Client: What chemical problem does this site on an ABC transporter substrate-binding protein from an Alphaproteobacteria bacterium pose for a nanobody?

The target is: MIQRLLLLSAFALFFSLIEGTPRSLAATNDPASIVSDLGSRAIAAMPNGDTAAANQKRFRELFRQYFDVEACARFALGTYWRTATAVQRQEFVELYEDYVIVGYSTALRALGGASFEVLGSQSDGEAVTVSSRVQINGGAAIRVNWRLNPTNHGYKVTDVLVNGISTASTQHSELVSVIQRHNGHVPSLLVAMREKNASNGILR

The starting nanobody is: EVQLVESGGGLVQAGGSLRLFCAASGFTEGDGLQAWLRQAPGKRREWVALIILFGIPVYADSVKDRFTISRDNAKNTVSLQMNSLKPEDTAIYFCARDINGFTILWGQGTQVTVSS

Predicted complex (target, then binder):
């Protein structure tokens, strides 16, 4: 009886140590572990009385660390990336980052008390898709799939699919529609993005 | 002062449909969270539908495939199409909007009553 109680105590301590162990060093190149780490840190960055600026700064750091930001930005502009000048591309990448950070921090904040769980991973050529679930408190579970591509700095996220809908494709459609409303004029998108950031308005 | 105004509520027979609207006034429409929630008498407020991450709709399991959230940027409105209504859908429905990552604006609510 005493020996069985000691074994159960050791099991409980072992599970606690495993769950509490930092995963960053041993699994930084493993896509499933990368997504698990990102999800845990994004939940920890949820607002709990902090300012909007402080939360956006934390999400910006996460975005830069886990995402291939330039690849995401390039996909978002599509064919208009080639018509942009080098200076315009550089400014777009900065404005795109702000655009994405507002979107993600707003979404995570509204979910309040959500939990996050990695379900598995699957190779898709050189890319890896990591499946996950976000459980909304009092609501439905949201299926979130992460596309990661290999880079010189390990795997980085290039797309997030929410219930099968690509955020990369949605961003592309929104940003390109602004350019098209302005006769294909990329600088008009940059003006619209600056104004959206300054006034918390919409892309016009 | 910024306000959200819900409309389109009312009494409907089970199996029927309603469309709710949420209009924003007194500010330029942003791309923040746009959501519908509901609160039945004596129950906690629950999420019904939301638009997140650049226009992606998300639904509660209880309303999935029956309700559709939509956004009309030209009219600065968000709507909720509710089909195949059930008595358990009876609640006050609120629209909500997060415009800066911290401030959630709430409407006053619109009553939906589904009779059997």
């Amino acid at each position: 009886m005493i020996q069985r109680l000691l074994l159960l105590s050791a099991f409980a301590l072992f599970f606690s140590l495993i769950e509490g162990t930092p995963r960053s060093l041993a699994a930084t190149n493993d896509p499933a572990s990368i997504v698990s780490d990102l999800g845990s840190r994004a939940i920890a960055a949820m607002p709990n009385g902090d300012t909007a600026a402080a939360n956006q700064k934390r999400f910006r750091e996460l975005f830069r660390q886990y995402f291939d930001v330039e690849a995401c930005a390039r996909f978002a502009l599509g064919t208009y990336w080639r018509t942009a000048t080098a200076v315009q591309r550089q400014e777009f990448v900065e404005l795109y980052e702000d655009y994405v950070i507002v979107g993600y921090s707003t979404a995570l904040r509204a979910l309040g008390g959500a939990s996050f769980e990695v379900l598995g991973s699957q190779s898709d050529g050189e890319a890896v898709t990591v499946s996950s679930r976000v459980q909304i408190n009092g609501g439905a579970a949201i299926r979130v799939n992460w596309r990661l591509n290999p880079t010189n700095h390990g795997y980085k996220v290039t797309d997030v699919l929410v219930n099968g809908i690509s955020t990369a494709s949605t961003q592309h459609s929104e940003l390109v529609s602004v350019i098209q409303r302005h006769n294909g004029h990329v600088p008009s998108l940059l003006v619209a993005m600056r104004e959206k950031n300054a006034s918390n308005g919409i892309l016009r | 002062e910024v306000q959200l105004v819900e409309s389109g509520g009312g009494l409907v027979q089970a199996g029927g449909s309603l469309r709710l609207f949420c209009a924003a006034s007194g500010f330029t429409e942003g791309d923040g969270l746009q959501a519908w929630l509901r609160q039945a008498p004596g129950k906690r407020r629950e999420w019904v539908a939301l638009i997140i991450l650049f226009g992606i709709p998300v639904y509660a399991d209880s309303v999935k495939d029956r309700f559709t959230i939509s956004r009309d940027n030209a009219k600065n409105t968000v709507s909720l199409q509710m089909n195949s209504l059930k008595p358990e859908d009876t609640a006050i429905y609120f629209c909500a909007r997060d415009i800066n990552g911290f401030t959630i604006l709430w409407g006053q609510g619109t009553q939906v009553t589904v009779s059997s």

Consultant: The site is largely helical and mixes hydrophobic patches with charged side chains, so a binder must cover the former without burying the latter unpaired. All structures and binding outcomes here are computed rather than measured. Numbering runs sequentially along each chain, not by an antibody scheme.

Client: What happens in the first step, with G32R in CDR1 and V58Q in CDR2?

Consultant: The pair is predicted to destabilize the complex greatly. Originally, Gly32 grazes target Thr106 and Val58 rests against target Ile142. The variant has no reliable placement, so its contacts are unknown, though polar glutamine may suit an isoleucine partner poorly. The starting design remains the current lead.

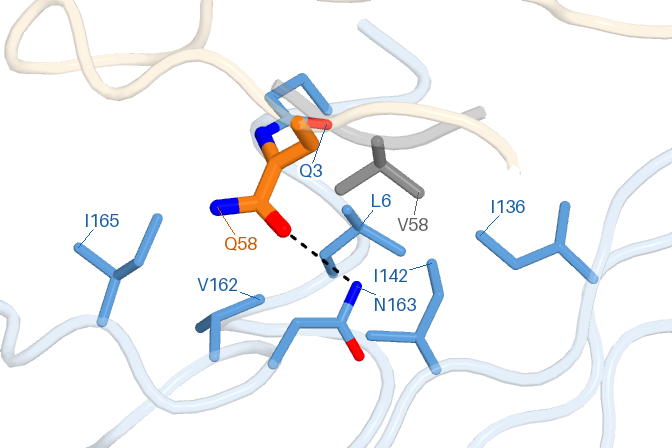
V58Q is shown near target Ile136 and Ile142, with the old side chain gray, the new one orange and target residues blue. In every panel, a dashed line is a polar contact in that particular model; the text follows the consensus of the predictions, so the two can differ.

Client: What about D31E in CDR1 and I52L in CDR2?

Consultant: Predicted binding is essentially unchanged, so neither is kept. Glu31 retains contact with target Lys196 and reaches Ile202, but still puts a negative charge beside target Glu174. Leu52 meets target Ala107 just as isoleucine does.

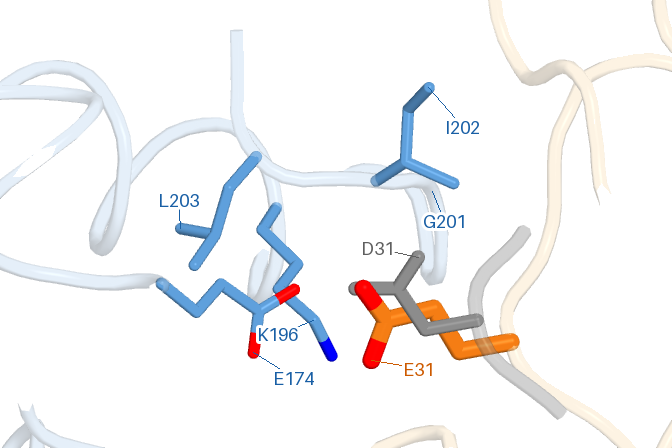
D31E is shown with target Glu174, Lys196 and Ile202.

Client: And L33I, L50Y and F102W, one in each CDR?

Consultant: This variant is predicted to bind more weakly. In the current lead, Leu33 touches target Ala110, Leu50 skims target Leu111, and Phe102 lies against target Thr51, Ala52 and Asn55. The bulkier aromatics might fit badly, but the new pose is too uncertain to tell.

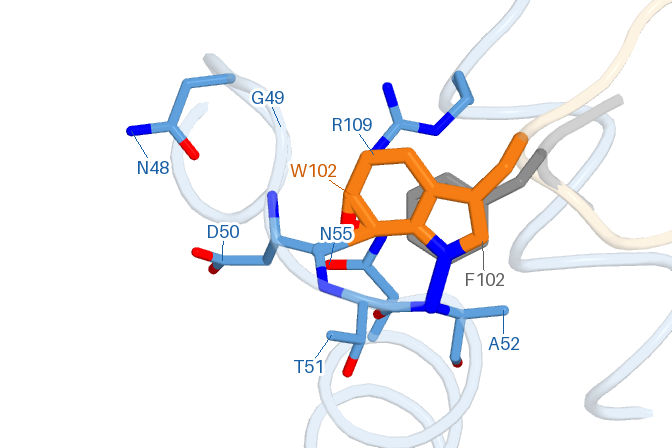
F102W appears beside target Thr51, Ala52, Asn55 and Arg109.

Client: What does G32H do alone?

Consultant: It is predicted to stabilize the complex, and joins the current lead. Where glycine hardly reaches target Thr106, histidine covers target Val102, Gly103 and Thr106. The pose shifts, adding a backbone hydrogen bond between binder Leu53 and target Thr170, while binder Asp31 leaves target Lys196. A compact ring probably fills space against the helix, which the earlier long, charged arginine may not manage.

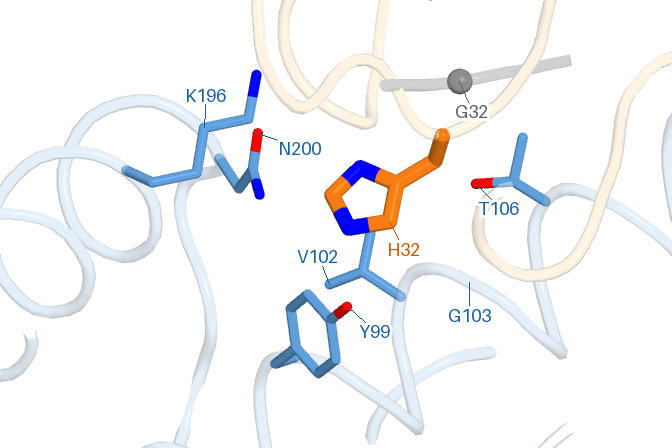
G32H is shown with target Val102, Gly103 and Thr106.

Client: How do E29W in CDR1, F54I in CDR2 and I99E in CDR3 fare?

Consultant: The design is predicted to bind more tightly, and all three carry forward. Position 29 trades a salt bridge with target Arg181 for tryptophan packing against target Tyr99, Glu174, Val178, Ala192, Met193 and Lys196, plus a backbone hydrogen bond to that lysine. Ile54 keeps only target Glu174 among phenylalanine's partners, and binder position 99 stays peripheral. Burying the indole plausibly drives the gain, but this step does not isolate it.

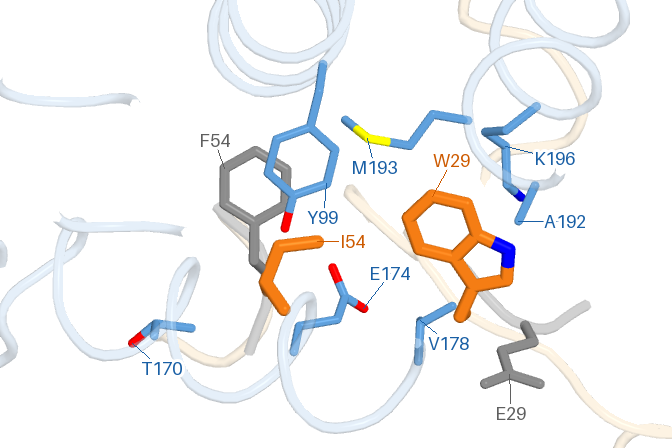
E29W and F54I appear among target Tyr99, Glu174, Val178, Met193 and Lys196.

Client: What about L50T and I56F in CDR2, with D98N in CDR3?

Consultant: Together they are predicted to destabilize the complex severely. Beforehand, Ile56 sits against target Val162 and Ile165, Leu50 brushes target Leu111, and Asp98 meets target Thr106. No dependable pose emerges afterward, so crowding by phenylalanine is only a possibility.

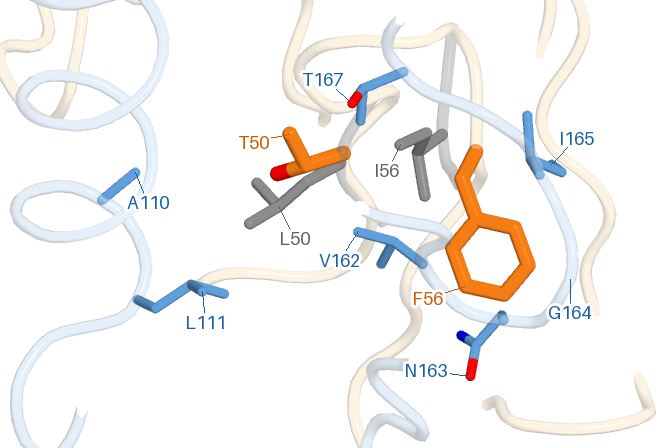
I56F and L50T are laid onto the earlier pose, near target Leu111, Val162 and Ile165.

Client: And L53P in CDR2 with F102S in CDR3?

Consultant: The variant is predicted to bind far more weakly. Leu53 normally nestles among target Gly103, Tyr104, Ala107 and Thr167, while Phe102 touches target Ala52. Both replacements remove hydrophobic surface and proline may distort the loop, but there is no trustworthy pose to check.

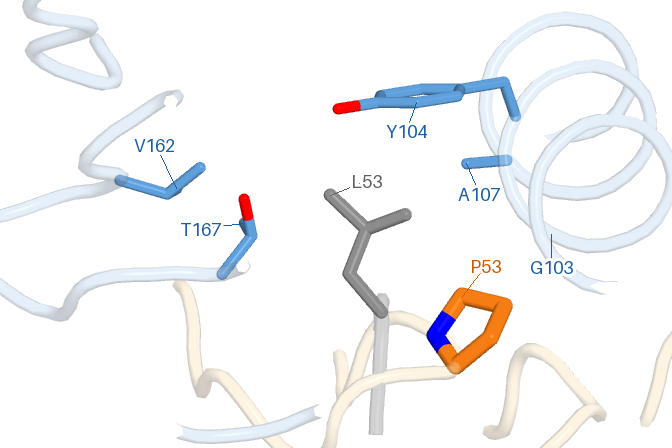
L53P is shown with target Gly103, Tyr104, Ala107 and Thr167.

Client: What comes of W29S, H32Y and E99I?

Consultant: They are predicted to destabilize the complex greatly. In a shifted pose, Tyr32 keeps much of histidine's packing but hydrogen-bonds to target Asn200 instead of the target Tyr99 backbone. Ile99 finds no steady partner, and Ser29 only skims the surface. Losing tryptophan's broad contact is a likely cost.

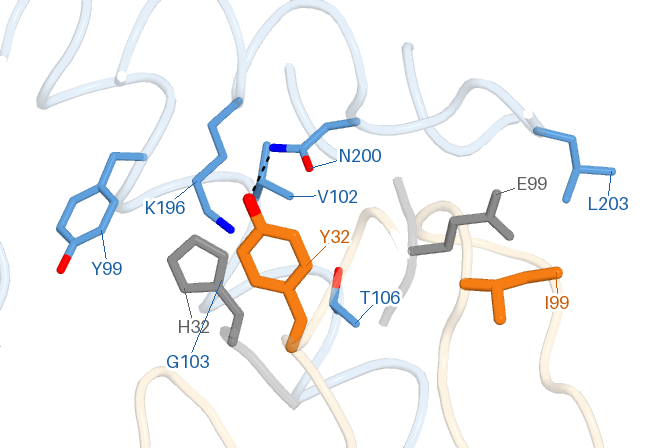
H32Y and E99I appear with target Tyr99, Thr106, Lys196 and Asn200.

Client: How about G30P and L33N, both in CDR1?

Consultant: This design is predicted to bind much more weakly. Position 30 loses its backbone hydrogen bond to target Glu174, consistent with proline lacking an amide hydrogen. Asn33 bonds to that glutamate instead, abandoning leucine's contacts with target Thr106 and Ala110. The pose moves, and binder Trp29 loses part of its packing.

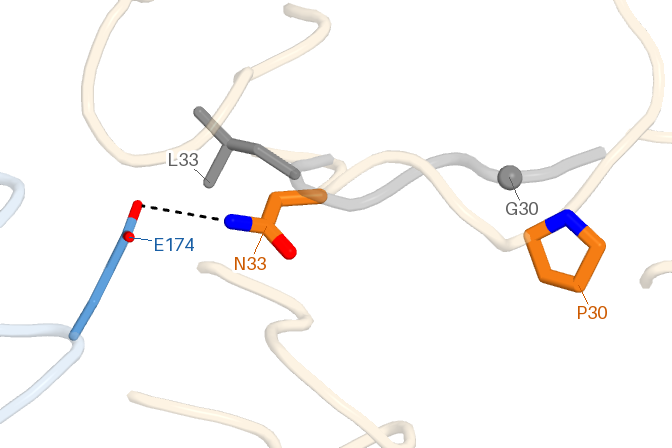
L33N and G30P are shown near target Glu174, with the old binder laid onto the new pose.

Client: And H32N with D98R?

Consultant: The pair is predicted to destabilize the complex sharply. His32 spans target Tyr99, Val102, Gly103 and Thr106, whereas asparagine reaches only Gly103. Arg98 still touches target Thr106 despite the reversed charge. The lost ring may matter, though either replacement could contribute.

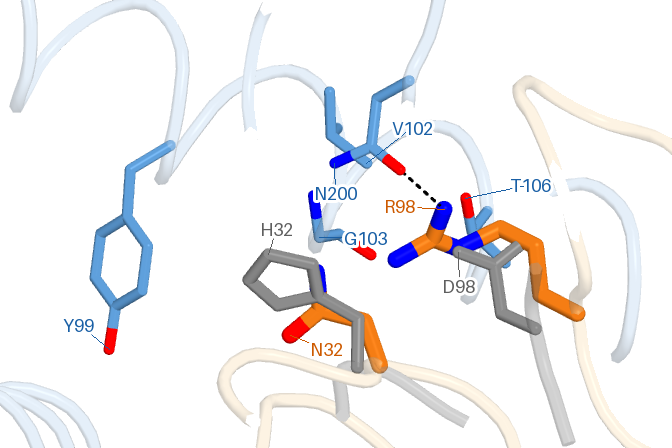
H32N and D98R appear beside target Tyr99, Val102, Gly103 and Thr106.

Client: What about F27Y in CDR1, with V58T and E99Q?

Consultant: The result is predicted to bind far more weakly. Tyr27 preserves contact with target Arg181, and Gln99 remains marginal. Thr58 loses valine's contact with target Ile142, and binder Leu53 parts from target Thr167. These modest changes do not fully explain so large a drop.

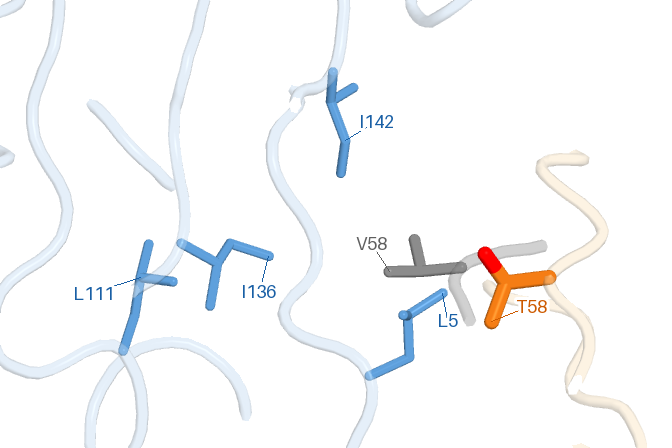
V58T is shown with target Leu111, Ile136 and Ile142.

Client: How does L53H fare with R97E in CDR3?

Consultant: That step is predicted to destabilize the complex greatly, and the variant cannot be placed with confidence. Histidine brings polarity where leucine meets target Tyr104 and Ala107. Arg97 has no stable target contact, so any effect of reversing its charge may be indirect.

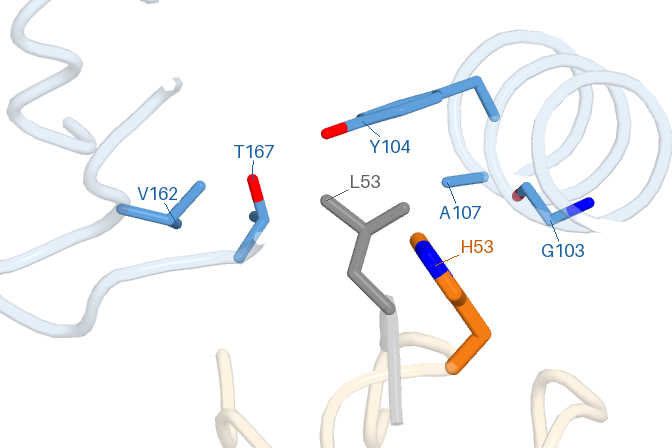
L53H appears among target Gly103, Tyr104, Ala107 and Thr167.

Client: And W29S, D98A and F102Y?

Consultant: This combination is predicted to bind much more weakly. Tyr102 extends from target Ala52 to Asp50, Thr51 and Arg109, while Ala98 nearly lets go of target Thr106. Ser29 hydrogen-bonds to the backbone of target Ser199 in a shifted pose. The new contacts apparently cannot replace tryptophan's packing.

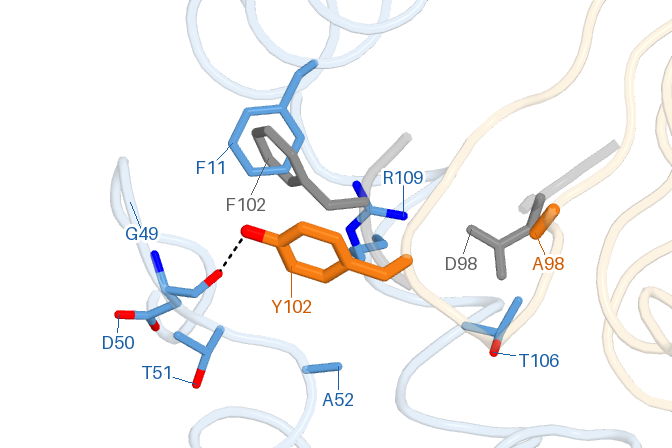
F102Y and D98A are shown near target Asp50, Ala52 and Thr106, with the old binder laid onto the new pose.

Client: What does N100F in CDR3 do alone?

Consultant: It is predicted to destabilize the complex severely. Asn100 lies against target Asn200, while the phenylalanine variant has no credible pose. This suggests that a small polar side chain fits here better than a bulky aromatic.

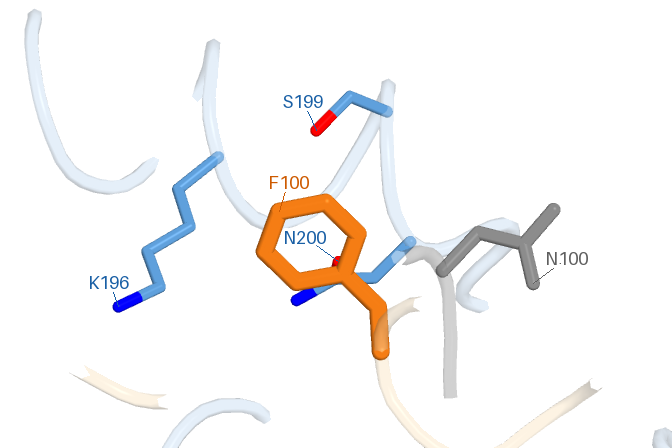
N100F is shown with target Lys196, Ser199 and Asn200.

Client: What about D98A and G101P, both in CDR3?

Consultant: The design is predicted to bind far more tightly and becomes the current lead. Gly101 makes only glancing contacts, but proline presses against target Ser105, Thr106 and Arg109, with a backbone hydrogen bond to that arginine. Ala98 eases away from target Thr106, while binder Glu99 gains a salt bridge to target Lys196 and a backbone hydrogen bond to target Asn200. Proline may hold the loop in a favorable shape, although the two replacements cannot be separated.

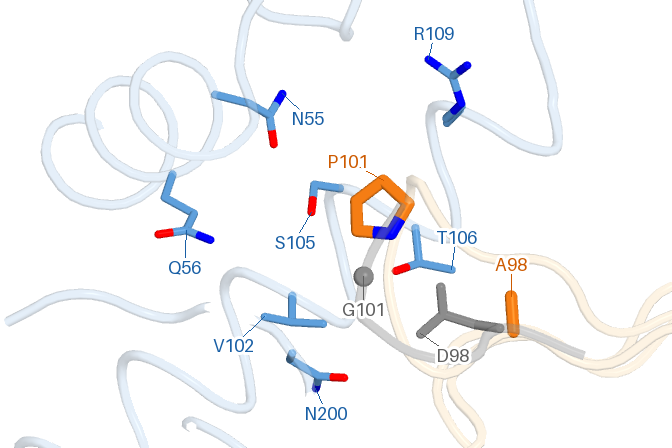
G101P and D98A appear beside target Ser105, Thr106 and Arg109.

Client: How do W29Y, I56L and P101S fare?

Consultant: They are predicted to destabilize the complex. Tyr29 retains most of tryptophan's partners, and Leu56 keeps target Val162 and Ile165 while adding Thr167. Ser101 exchanges proline's helix packing for hydrogen bonds to target Gln56 and Asn200, and binder Glu99 loses its salt bridge. A looser CDR3 could be responsible.

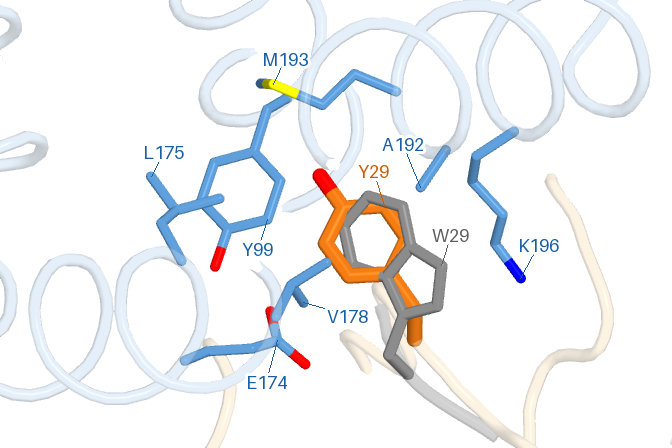
W29Y is shown among target Tyr99, Glu174, Leu175, Val178 and Met193.

Client: And W29S, H32Y and P101L?

Consultant: That variant is predicted to bind far more weakly. Of tryptophan's partners, Ser29 only brushes target Lys196. Tyr32 preserves histidine's contacts, while Leu101 packs against target Gln56 and Val102 instead of Ser105 and Thr106. The pose shifts, and binder Gly30 loses its hydrogen bond. The missing aromatic at 29 is again a plausible cause.

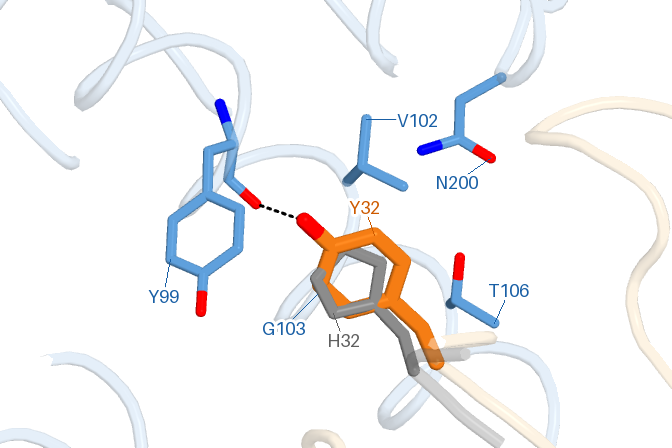
H32Y appears with target Tyr99, Val102, Gly103, Thr106 and Asn200.

Client: Which design is best overall?

Consultant: The one carrying E29W, G32H, F54I, D98A, I99E and G101P. It has a confidently modelled interface and is predicted to bind far more tightly than the start.

Its sequence is: EVQLVESGGGLVQAGGSLRLFCAASGFTWGDHLQAWLRQAPGKRREWVALIILIGIPVYADSVKDRFTISRDNAKNTVSLQMNSLKPEDTAIYFCARAENPFTILWGQGTQVTVSS

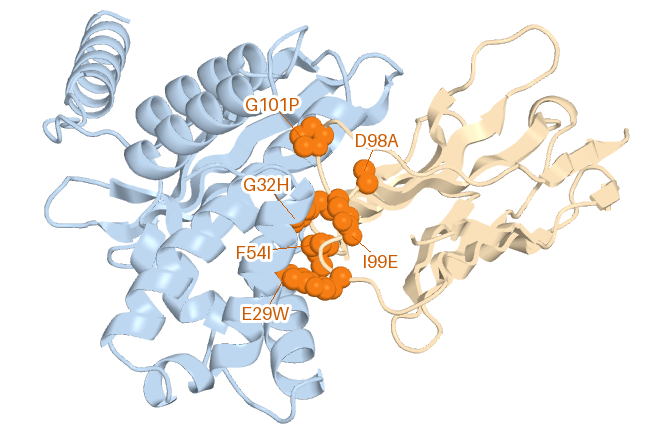
The whole final complex is shown with the target pale blue, the binder pale orange and side chains that differ from the start as orange spheres.

Client: What does this target want from a binder?

Consultant: In CDR1, the predictions favor a large aromatic at 29 against target Val178 and Met193, glycine at 30 bonding to target Glu174, and histidine at 32 against the helix around target Gly103. In CDR2, they favor aliphatic side chains: Leu53 by target Tyr104, Ile56 by target Val162 and Ile165, and Val58 by target Ile142. In CDR3, they favor Glu99 pairing with target Lys196, Asn100 bonding to target Asn200, and Pro101 against target Thr106 and Arg109, alongside a small binder Ala98.

They disfavor phenylalanine at binder position 100 and, judging only from combined replacements, serine at 29, proline at 30 or 53, and polar side chains at 33, 53 or 58. Designs that gain hydrogen bonds while giving up close hydrophobic packing are repeatedly predicted to bind more weakly.